# Fitting a nanobody to glycine cleavage system H protein

The site on glycine cleavage system H protein posed a mixed chemical problem. A strand of small residues left its backbone within reach, while acidic side chains and nonpolar patches lay close by. A binder had to cover this surface and make up for the hydrogen bonds to water that any buried polar group would give up.

Target sequence: MPNIRYTKDHEYIRPDPDGAVVGITDFAQSQLGDVVFVELPVIGAVLARGAEAAVVESVKAASGVNAPASGEVIEVNSALEEKPGLVNEDPNGSGWFFKLTLADPSELDALMDEEAYEAFIKTIA

Starting nanobody: QLQLVESGGGLVQAGGSMRLSCAASRNIKYYNVGWHRQAPGKQRELVAKISRGGTDYADSVKGRFTISRDNTKNTVYLQMNSLKVEDTAVYYCAASQILKSLTYWGQGTQVTVSS

Modelled complex:
């Protein structure tokens, strides 16, 4: 089972050797429709858990993307500036948003694992 | 933290008009904003909503109510025309984002339609 964790707001976070990668789930991109713009955080930004880190916009909707855990932004996926549709095509892979250090790795323990997240989206779909 | 404050409610005769305002404490450009109402002894119901994709209305108010937004003032309006006694309720403003589970609510404003 992957170490990926999920928020109620449809962000995912997966640990990586240098920190953790954040994006939005397949369910989230399906709710948005065709993504046309992503505003990414500034590298070096220090985020508290739950702080708005990015914005995703589609033809029909927009939403903030919150930091699932506290940390510093160390990398952003600049490909989304020219190809925001990667969020739709490959949300868990090339459609990732940003990477952050984990100021408190224990914060991930409170998030949903894949099984819990799949059950959760069935209650709201 | 988003705060919502409704205003514009009061007493109005049937057939009259009233405009409600929902002032937000910060930019609500990305929010779906709805007006809900709760009559005494009834469940709260969605009356109108405005989103990036447009507006939507409950059948009971179509043609009489209009929701609009002024992003320069961070304010959403509900224009209510041809008011009926059945429109009497506390009206609440609510704001959410499509991917966020949290909904922000105002305190409500009373609308009373007299015959």
């Amino acid at each position: 089972m992957p170490n990926i964790r999920y928020t109620k707001d449809h962000e995912y976070i997966r640990p990586d050797p240098d920190g953790a990668v954040v994006g939005i789930t397949d369910f989230a991109q399906s709710q948005l429709g065709d993504v046309v713009f992503v505003e990414l955080p500034v590298i070096g930004a220090v985020l508290a858990r739950g702080a708005e880190a990015a914005v995703v916009e589609s033809v029909k909707a927009a939403s903030g993307v919150n930091a699932p855990a506290s940390g510093e932004v160390i990398e952003v996926n600049s490909a989304l500036e020219e190809k925001p549709g990667l969020v739709n095509e490959d949300p868990n892979g090339s459609g990732w948003f940003f990477k952050l250090t984990l100021a408190d790795p224990s914060e991930l323990d409170a998030l949903m694992d894949e099984e819990a997240y799949e059950a959760f989206i069935k209650t709201i779909a | 933290q988003l705060q919502l404050v409704e205003s514009g409610g009061g007493l109005v005769q049937a057939g009259g008009s009233m405009r409600l305002s929902c002032a937000a404490s910060r930019n609500i450009k990305y929010y779906n904003v709805g007006w809900h109402r709760q009559a005494p002894g009834k469940q709260r119901e969605l009356v109108a909503k405005i989103s990036r994709g447009g507006t939507d209305y409950a059948d009971s108010v179509k043609g009489r109510f209009t929701i609009s937004r002024d992003n320069t003032k961070n304010t959403v309006y509900l224009q209510m025309n041809s008011l009926k006694v059945e429109d009497t309720a506390v009206y609440y403003c609510a704001a959410s984002q499509i991917l966020k589970s949290l909904t922000y609510w105002g305190q409500g404003t009373q609308v009373t339609v007299s015959s």

Nothing was measured at the bench: all structures and outcomes were computed predictions. Residues are numbered sequentially along each chain, without an antibody numbering scheme. Each step was made on the incumbent, the best design up to that point, and compared with it.

## CDR3 and the strand around target Ser63

Step 1. Introducing Y30W+Q97S+K100N gave far looser predicted binding. In the incumbent, binder Tyr30 lay against target Val55, Glu57 and Ala62. Binder Gln97 rested on target Ser63 and hydrogen-bonded to the Gly64 backbone, while binder Lys100 lay along target Asp9 and Gly64 and hydrogen-bonded to Asn66. The variant could not be placed reliably. The shorter CDR3 side chains may have fallen short of their partners, but no single replacement could be blamed.

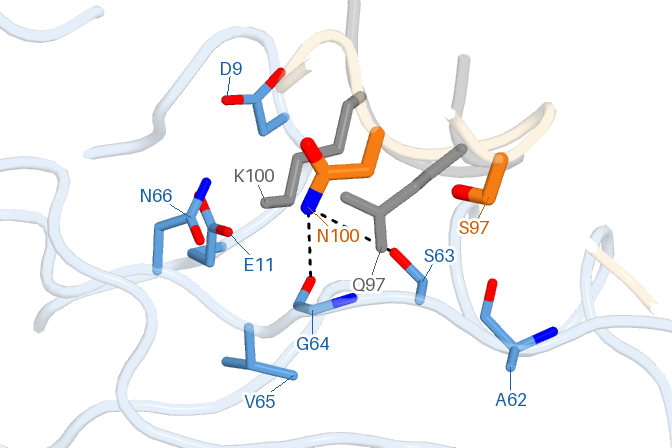
K100N and Q97S near target Asp9, Ser63, Gly64 and Asn66, with old side chains gray, new ones orange and target residues blue. Dashes in these pictures mark polar contacts in a single prediction; the text follows the consensus of the predictions, so the two can differ.

Step 2. After L99R, the binder showed a large loss in predicted affinity. Binder Leu99 had nestled against Ala28 and Leu32 of a target helix and against target Ser63. With arginine, no trustworthy arrangement emerged. A long, charged side chain was probably costly to strip of water in this largely nonpolar spot.

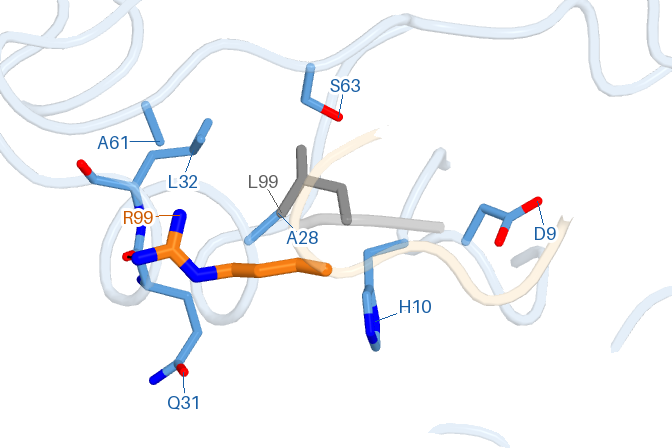
L99R beside target Ala28, Leu32 and Ser63.

Step 3. The replacement K100P underperformed the incumbent by a wide margin in predicted binding, and its position on the target was uncertain. Proline could not reproduce the lysine's reach toward target Asp9 and Asn66. It also restricts the backbone and lacks an amide hydrogen, so it may have distorted the loop.

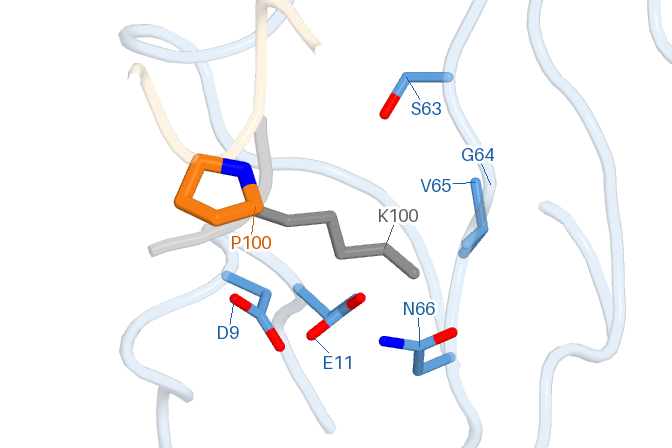
K100P beside target Asp9, Gly64 and Asn66.

Step 4. With S101T, predicted affinity was neither clearly raised nor lowered. Binder Ser101 had hydrogen-bonded to target Asp9 through both backbone and side chain, whereas threonine only grazed it. Those bonds apparently contributed little, perhaps because water could substitute for them. The incumbent kept its serine.

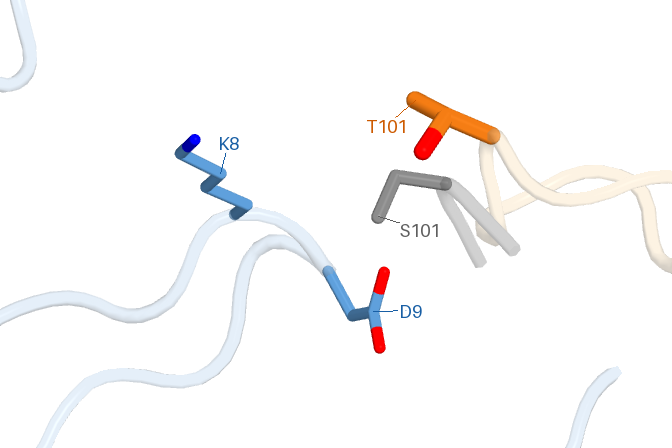
S101T beside target Lys8 and Asp9.

Step 5. The I98F variant was set against the incumbent, and its modelled binding was about the same. Binder Ile98 had touched only target Ala61. Phenylalanine also reached target Gln31 and Leu32, and its backbone hydrogen-bonded to Ser63. However, binder Leu99 traded target Leu32 and Ser63 for Gln31, and binder Lys100 lost its bond to target Asn66. The ring seemed to gain ground at its neighbours' expense, and it was not kept.

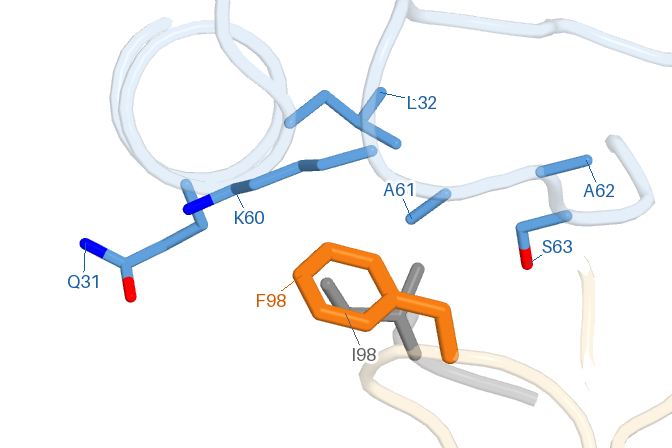
I98F beside target Gln31, Leu32, Ala61 and Ser63.

Step 6. Versus the incumbent, L99I was predicted to bind worse. No dependable geometry was available to compare with leucine's fit against target Ala28, Leu32 and Ser63. Isoleucine is just as large and nonpolar but branches nearer the backbone, which suggested that shape mattered here too.

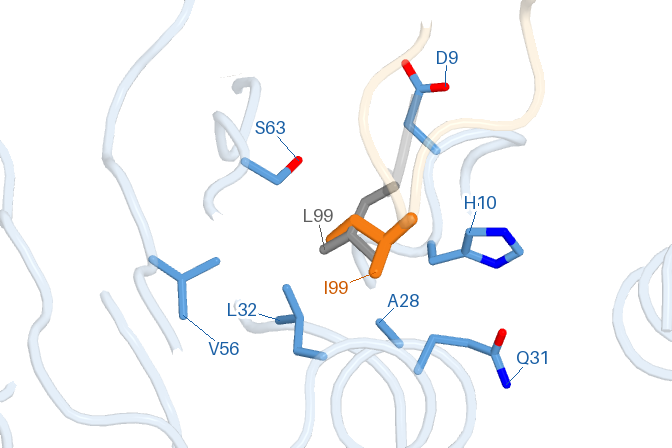
L99I beside target Ala28, Leu32 and Ser63.

Step 7. Introducing K100S gave much looser predicted binding and left the complex poorly defined. Serine imposes none of proline's backbone restrictions, so the two results together pointed to the missing lysine. Its length and its positive charge near target Asp9 plausibly both helped.

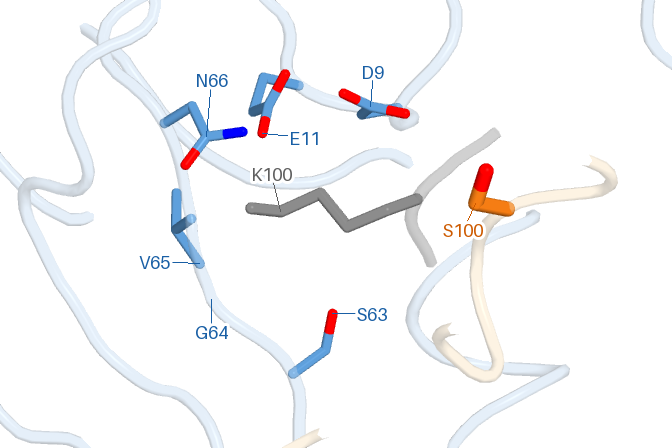
K100S beside target Asp9, Glu11, Gly64 and Asn66.

## CDR1 at target Val55, CDR3 at the helix

Step 8. After Y30L, the binder showed a gain in predicted affinity, and this variant became the incumbent. Leucine met the same target residues as tyrosine had, Val55, Glu57 and Ala62, while binder Ser101 lost its backbone bond to target Asp9. These contacts did not explain the gain, though a smaller side chain may have been easier to accommodate.

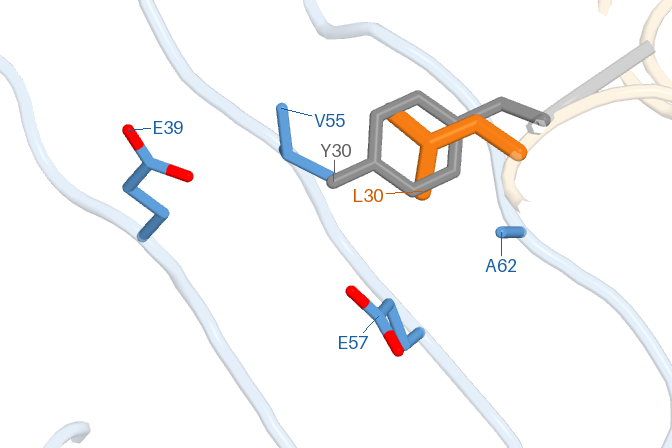
Y30L beside target Val55, Glu57 and Ala62.

Step 9. The replacement L99D fell far below the incumbent in predicted binding, with no credible placement on the target. Aspartate offered little nonpolar surface to target Ala28 and Leu32, and brought negative charge near target Asp9. Both signs of charge had now fared badly, consistent with a need for a nonpolar residue.

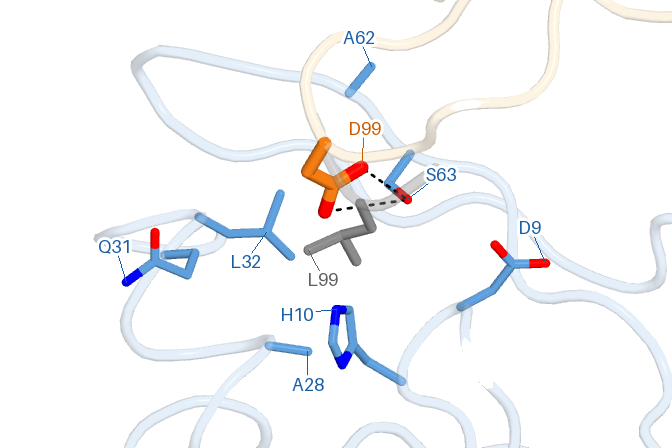
L99D beside target Asp9, Ala28, Leu32 and Ser63.

Step 10. With L30Y+R52L+L99F, predicted affinity was sharply lowered, and the new contacts could not be assigned. The set restored the less favoured tyrosine and put a bulky ring where binder Leu99 had fitted. It also removed binder Arg52, which had formed a salt bridge with target Glu57 and a hydrogen bond to the Ser58 backbone. Any of the three could have contributed.

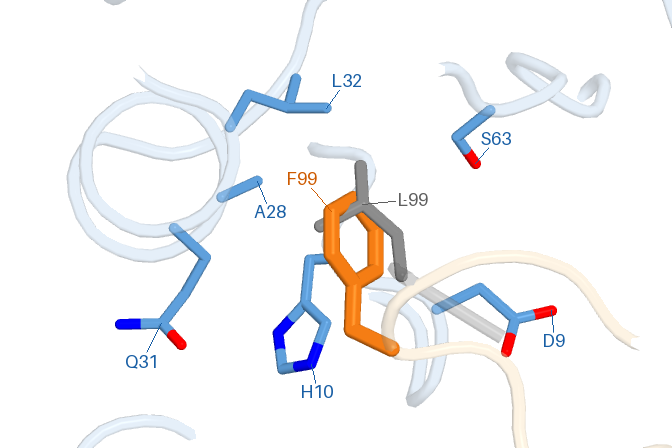
L99F beside target Ala28, Gln31, Leu32 and Ser63.

Step 11. The L30S+I98A+L102E variant was set against the incumbent, and its modelled binding was superior. The nanobody shifted on the target. Binder Ser30 still touched target Val55 and added a hydrogen bond to Glu52. Binder Ala98 made a backbone-to-backbone bond with target Ala62, in place of isoleucine's contact with Ala61. Binder position 102 had no lasting contact before or after.

Elsewhere, binder Lys29 gained a salt bridge with target Glu39, and binder Asn32 settled on target Ala61 and bonded to the Ala62 backbone. Binder Arg52 let go of target Ser58, Lys60 and Ala61. Smaller side chains may have let the loops approach the strand, but their separate effects were unknown. All three replacements were carried forward.

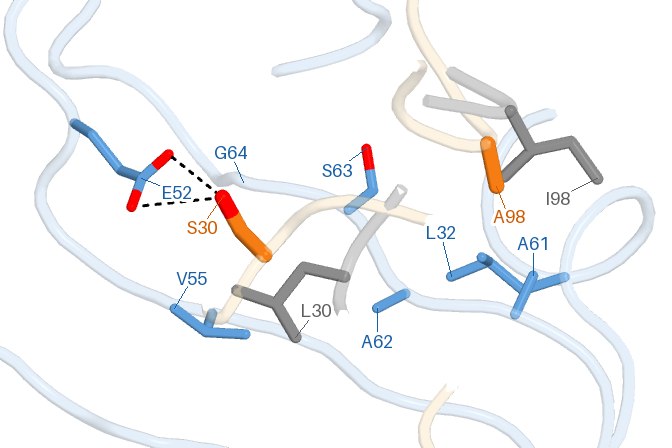
L30S and I98A near target Glu52, Val55, Ala61 and Ala62.

## CDR1 and CDR2 around target Glu57 to Ala62

Step 12. Versus the incumbent, S30L+N32T+S51I was predicted to bind worse. Binder Leu30 kept contact with target Val55 but could not hydrogen-bond to Glu52. Binder Thr32 lost asparagine's hold on target Ala61 and Ala62, and binder Ile51, much like the serine before it, only brushed the surface. Binder Lys29 also lost its salt bridge, and binder Arg52 its packing against target Phe37 and Glu57. The missing polar contacts were a plausible cause, though no replacement was isolated.

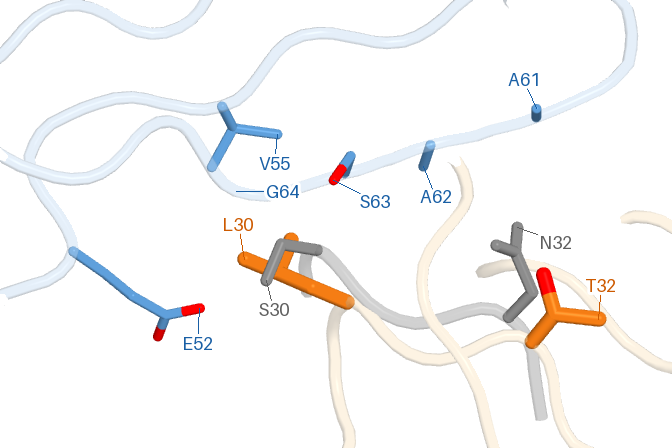
S30L and N32T near target Glu52, Val55, Ala61 and Ala62.

Step 13. Introducing Y31D gave looser predicted binding, although neither side chain held a steady contact with the target. Next door, binder Asn32 lost target Ala61 and Ala62, and binder Gln97 exchanged its bond to target Glu52 for one to the Gly64 backbone. The tyrosine may have supported the shape of CDR1, or added negative charge may have been unwelcome near an acidic surface.

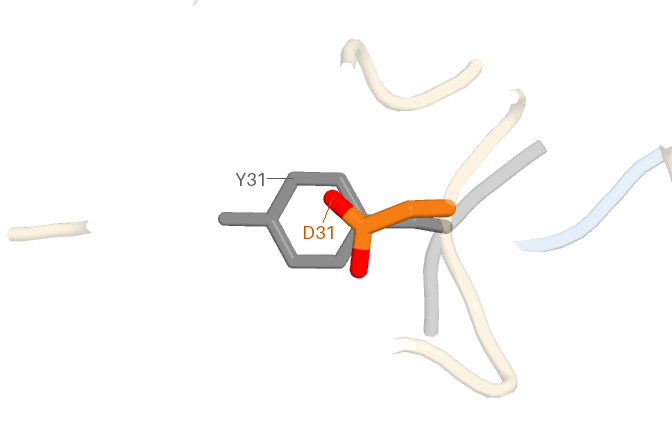
Y31D, with no target residue near enough to be drawn.

Step 14. After S51I alone, the binder showed a large gain in predicted affinity and became the incumbent. Serine had only skimmed target Lys60, whereas isoleucine packed against target Glu57, Ala61 and Ala62. Binder Ser30 gained a backbone-to-backbone bond with target Ser63, and binder Lys49 bonded to the target Lys60 backbone.

Isoleucine probably filled space above the two small alanines and steadied the nearby loops. The same replacement had been part of the losing set in step 12, so its benefit seemed to depend on binder Ser30, Asn32 or both.

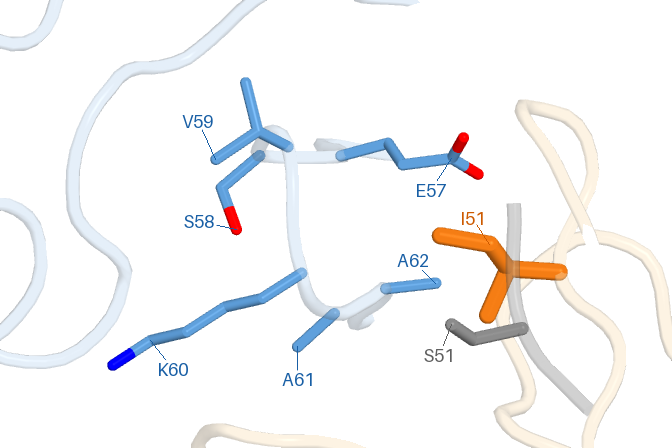
S51I beside target Glu57, Lys60, Ala61 and Ala62.

Step 15. The replacement I51L underperformed the incumbent in predicted binding. Leucine lay against target Lys60 and Ala61, giving up Glu57 and Ala62, and binder Lys49 lost its bond to the target backbone. Branching close to the backbone appeared to suit this spot, the reverse of the preference at binder position 99.

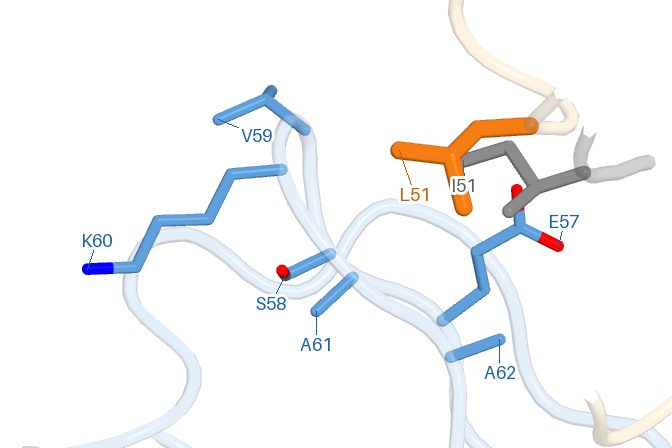
I51L beside target Glu57, Lys60, Ala61 and Ala62.

Step 16. With N32L+I51R+R52N, predicted affinity was lowered. Leucine at binder position 32 could not make asparagine's bond to the target Ala62 backbone. Binder Arg51 lay on target Glu57 and Val59 and bonded to the Ser58 and Val59 backbones, but left both alanines. Binder Asn52 still touched target Phe37 and Glu57, with a neutral hydrogen bond replacing the salt bridge, and binder Lys49 again lost its bond. The new polar contacts apparently did not repay these combined losses.

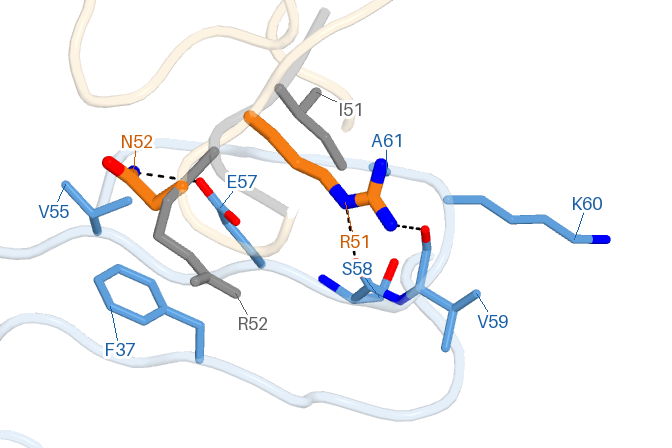
I51R and R52N near target Phe37, Glu57, Ser58 and Val59.

Step 17. The Y31I+R52K+G53P variant was set against the incumbent, and its modelled binding was far inferior. Binder Ile31 lost tyrosine's faint touch on target Ala62. Binder Lys52 preserved the salt bridge to target Glu57 but lost arginine's backbone bond to it and the packing on Phe37. Binder Pro53, lacking an amide hydrogen, did not retain glycine's backbone bond to target Glu57.

Binder Arg26 gained a salt bridge with target Glu52, but binder Ser30 and Lys49 lost their bonds to the target backbone, and binder Ile51 parted from target Glu57. Charge pairing thus seemed insufficient without the surrounding fit, although the three effects could not be separated.

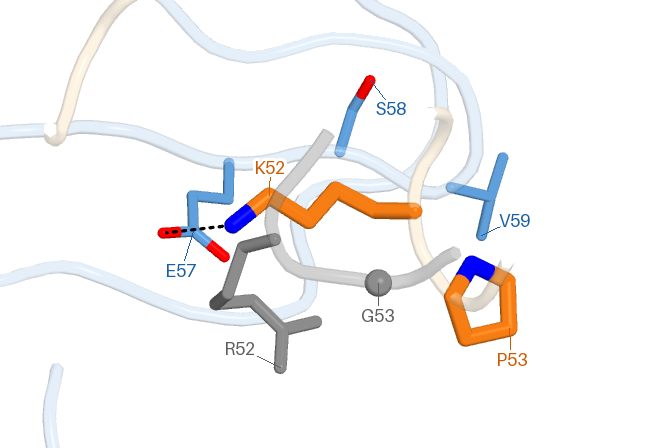
R52K and G53P near target Glu57, Ser58 and Val59, with the old binder laid onto the new pose.

## The whole interface

The best design came from step 14. It carried Y30S+S51I+I98A+L102E relative to the start and was predicted to bind far better.

Final nanobody: QLQLVESGGGLVQAGGSMRLSCAASRNIKSYNVGWHRQAPGKQRELVAKIIRGGTDYADSVKGRFTISRDNTKNTVYLQMNSLKVEDTAVYYCAASQALKSETYWGQGTQVTVSS

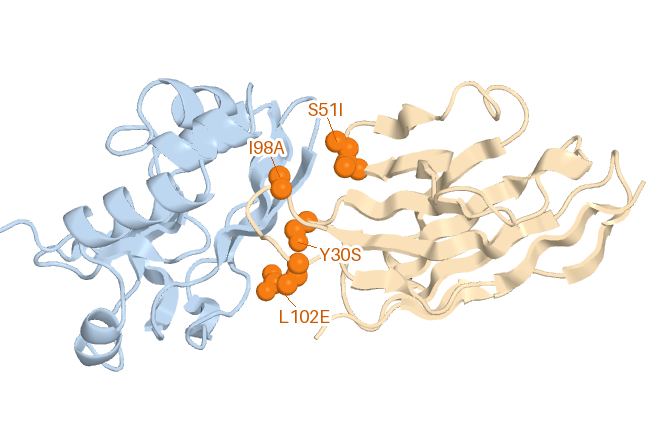
The final complex, with the target pale blue, the binder pale orange and side chains that differ from the start as orange spheres.

The predictions favoured a binder that hydrogen-bonded along the target backbone from Lys60 to Gly64, supported by two nonpolar side chains of particular shape: binder Leu99 against target Ala28 and Leu32, and binder Ile51 over target Ala61 and Ala62. Positive residues met the surrounding acids, with binder Lys100 by target Asp9 and Glu11, binder Arg52 at target Glu57, and binder Lys29, never varied, at target Glu39.

Small residues at binder positions 30 and 98 were also favoured, as were binder Asn32, Arg52 and Gly53, though mostly on the evidence of combined replacements. Binder Tyr31 was preferred to aspartate despite scarcely meeting the target. The predictions argued against charge at binder position 99, serine or proline at 100, and exchanging leucine and isoleucine at either 51 or 99.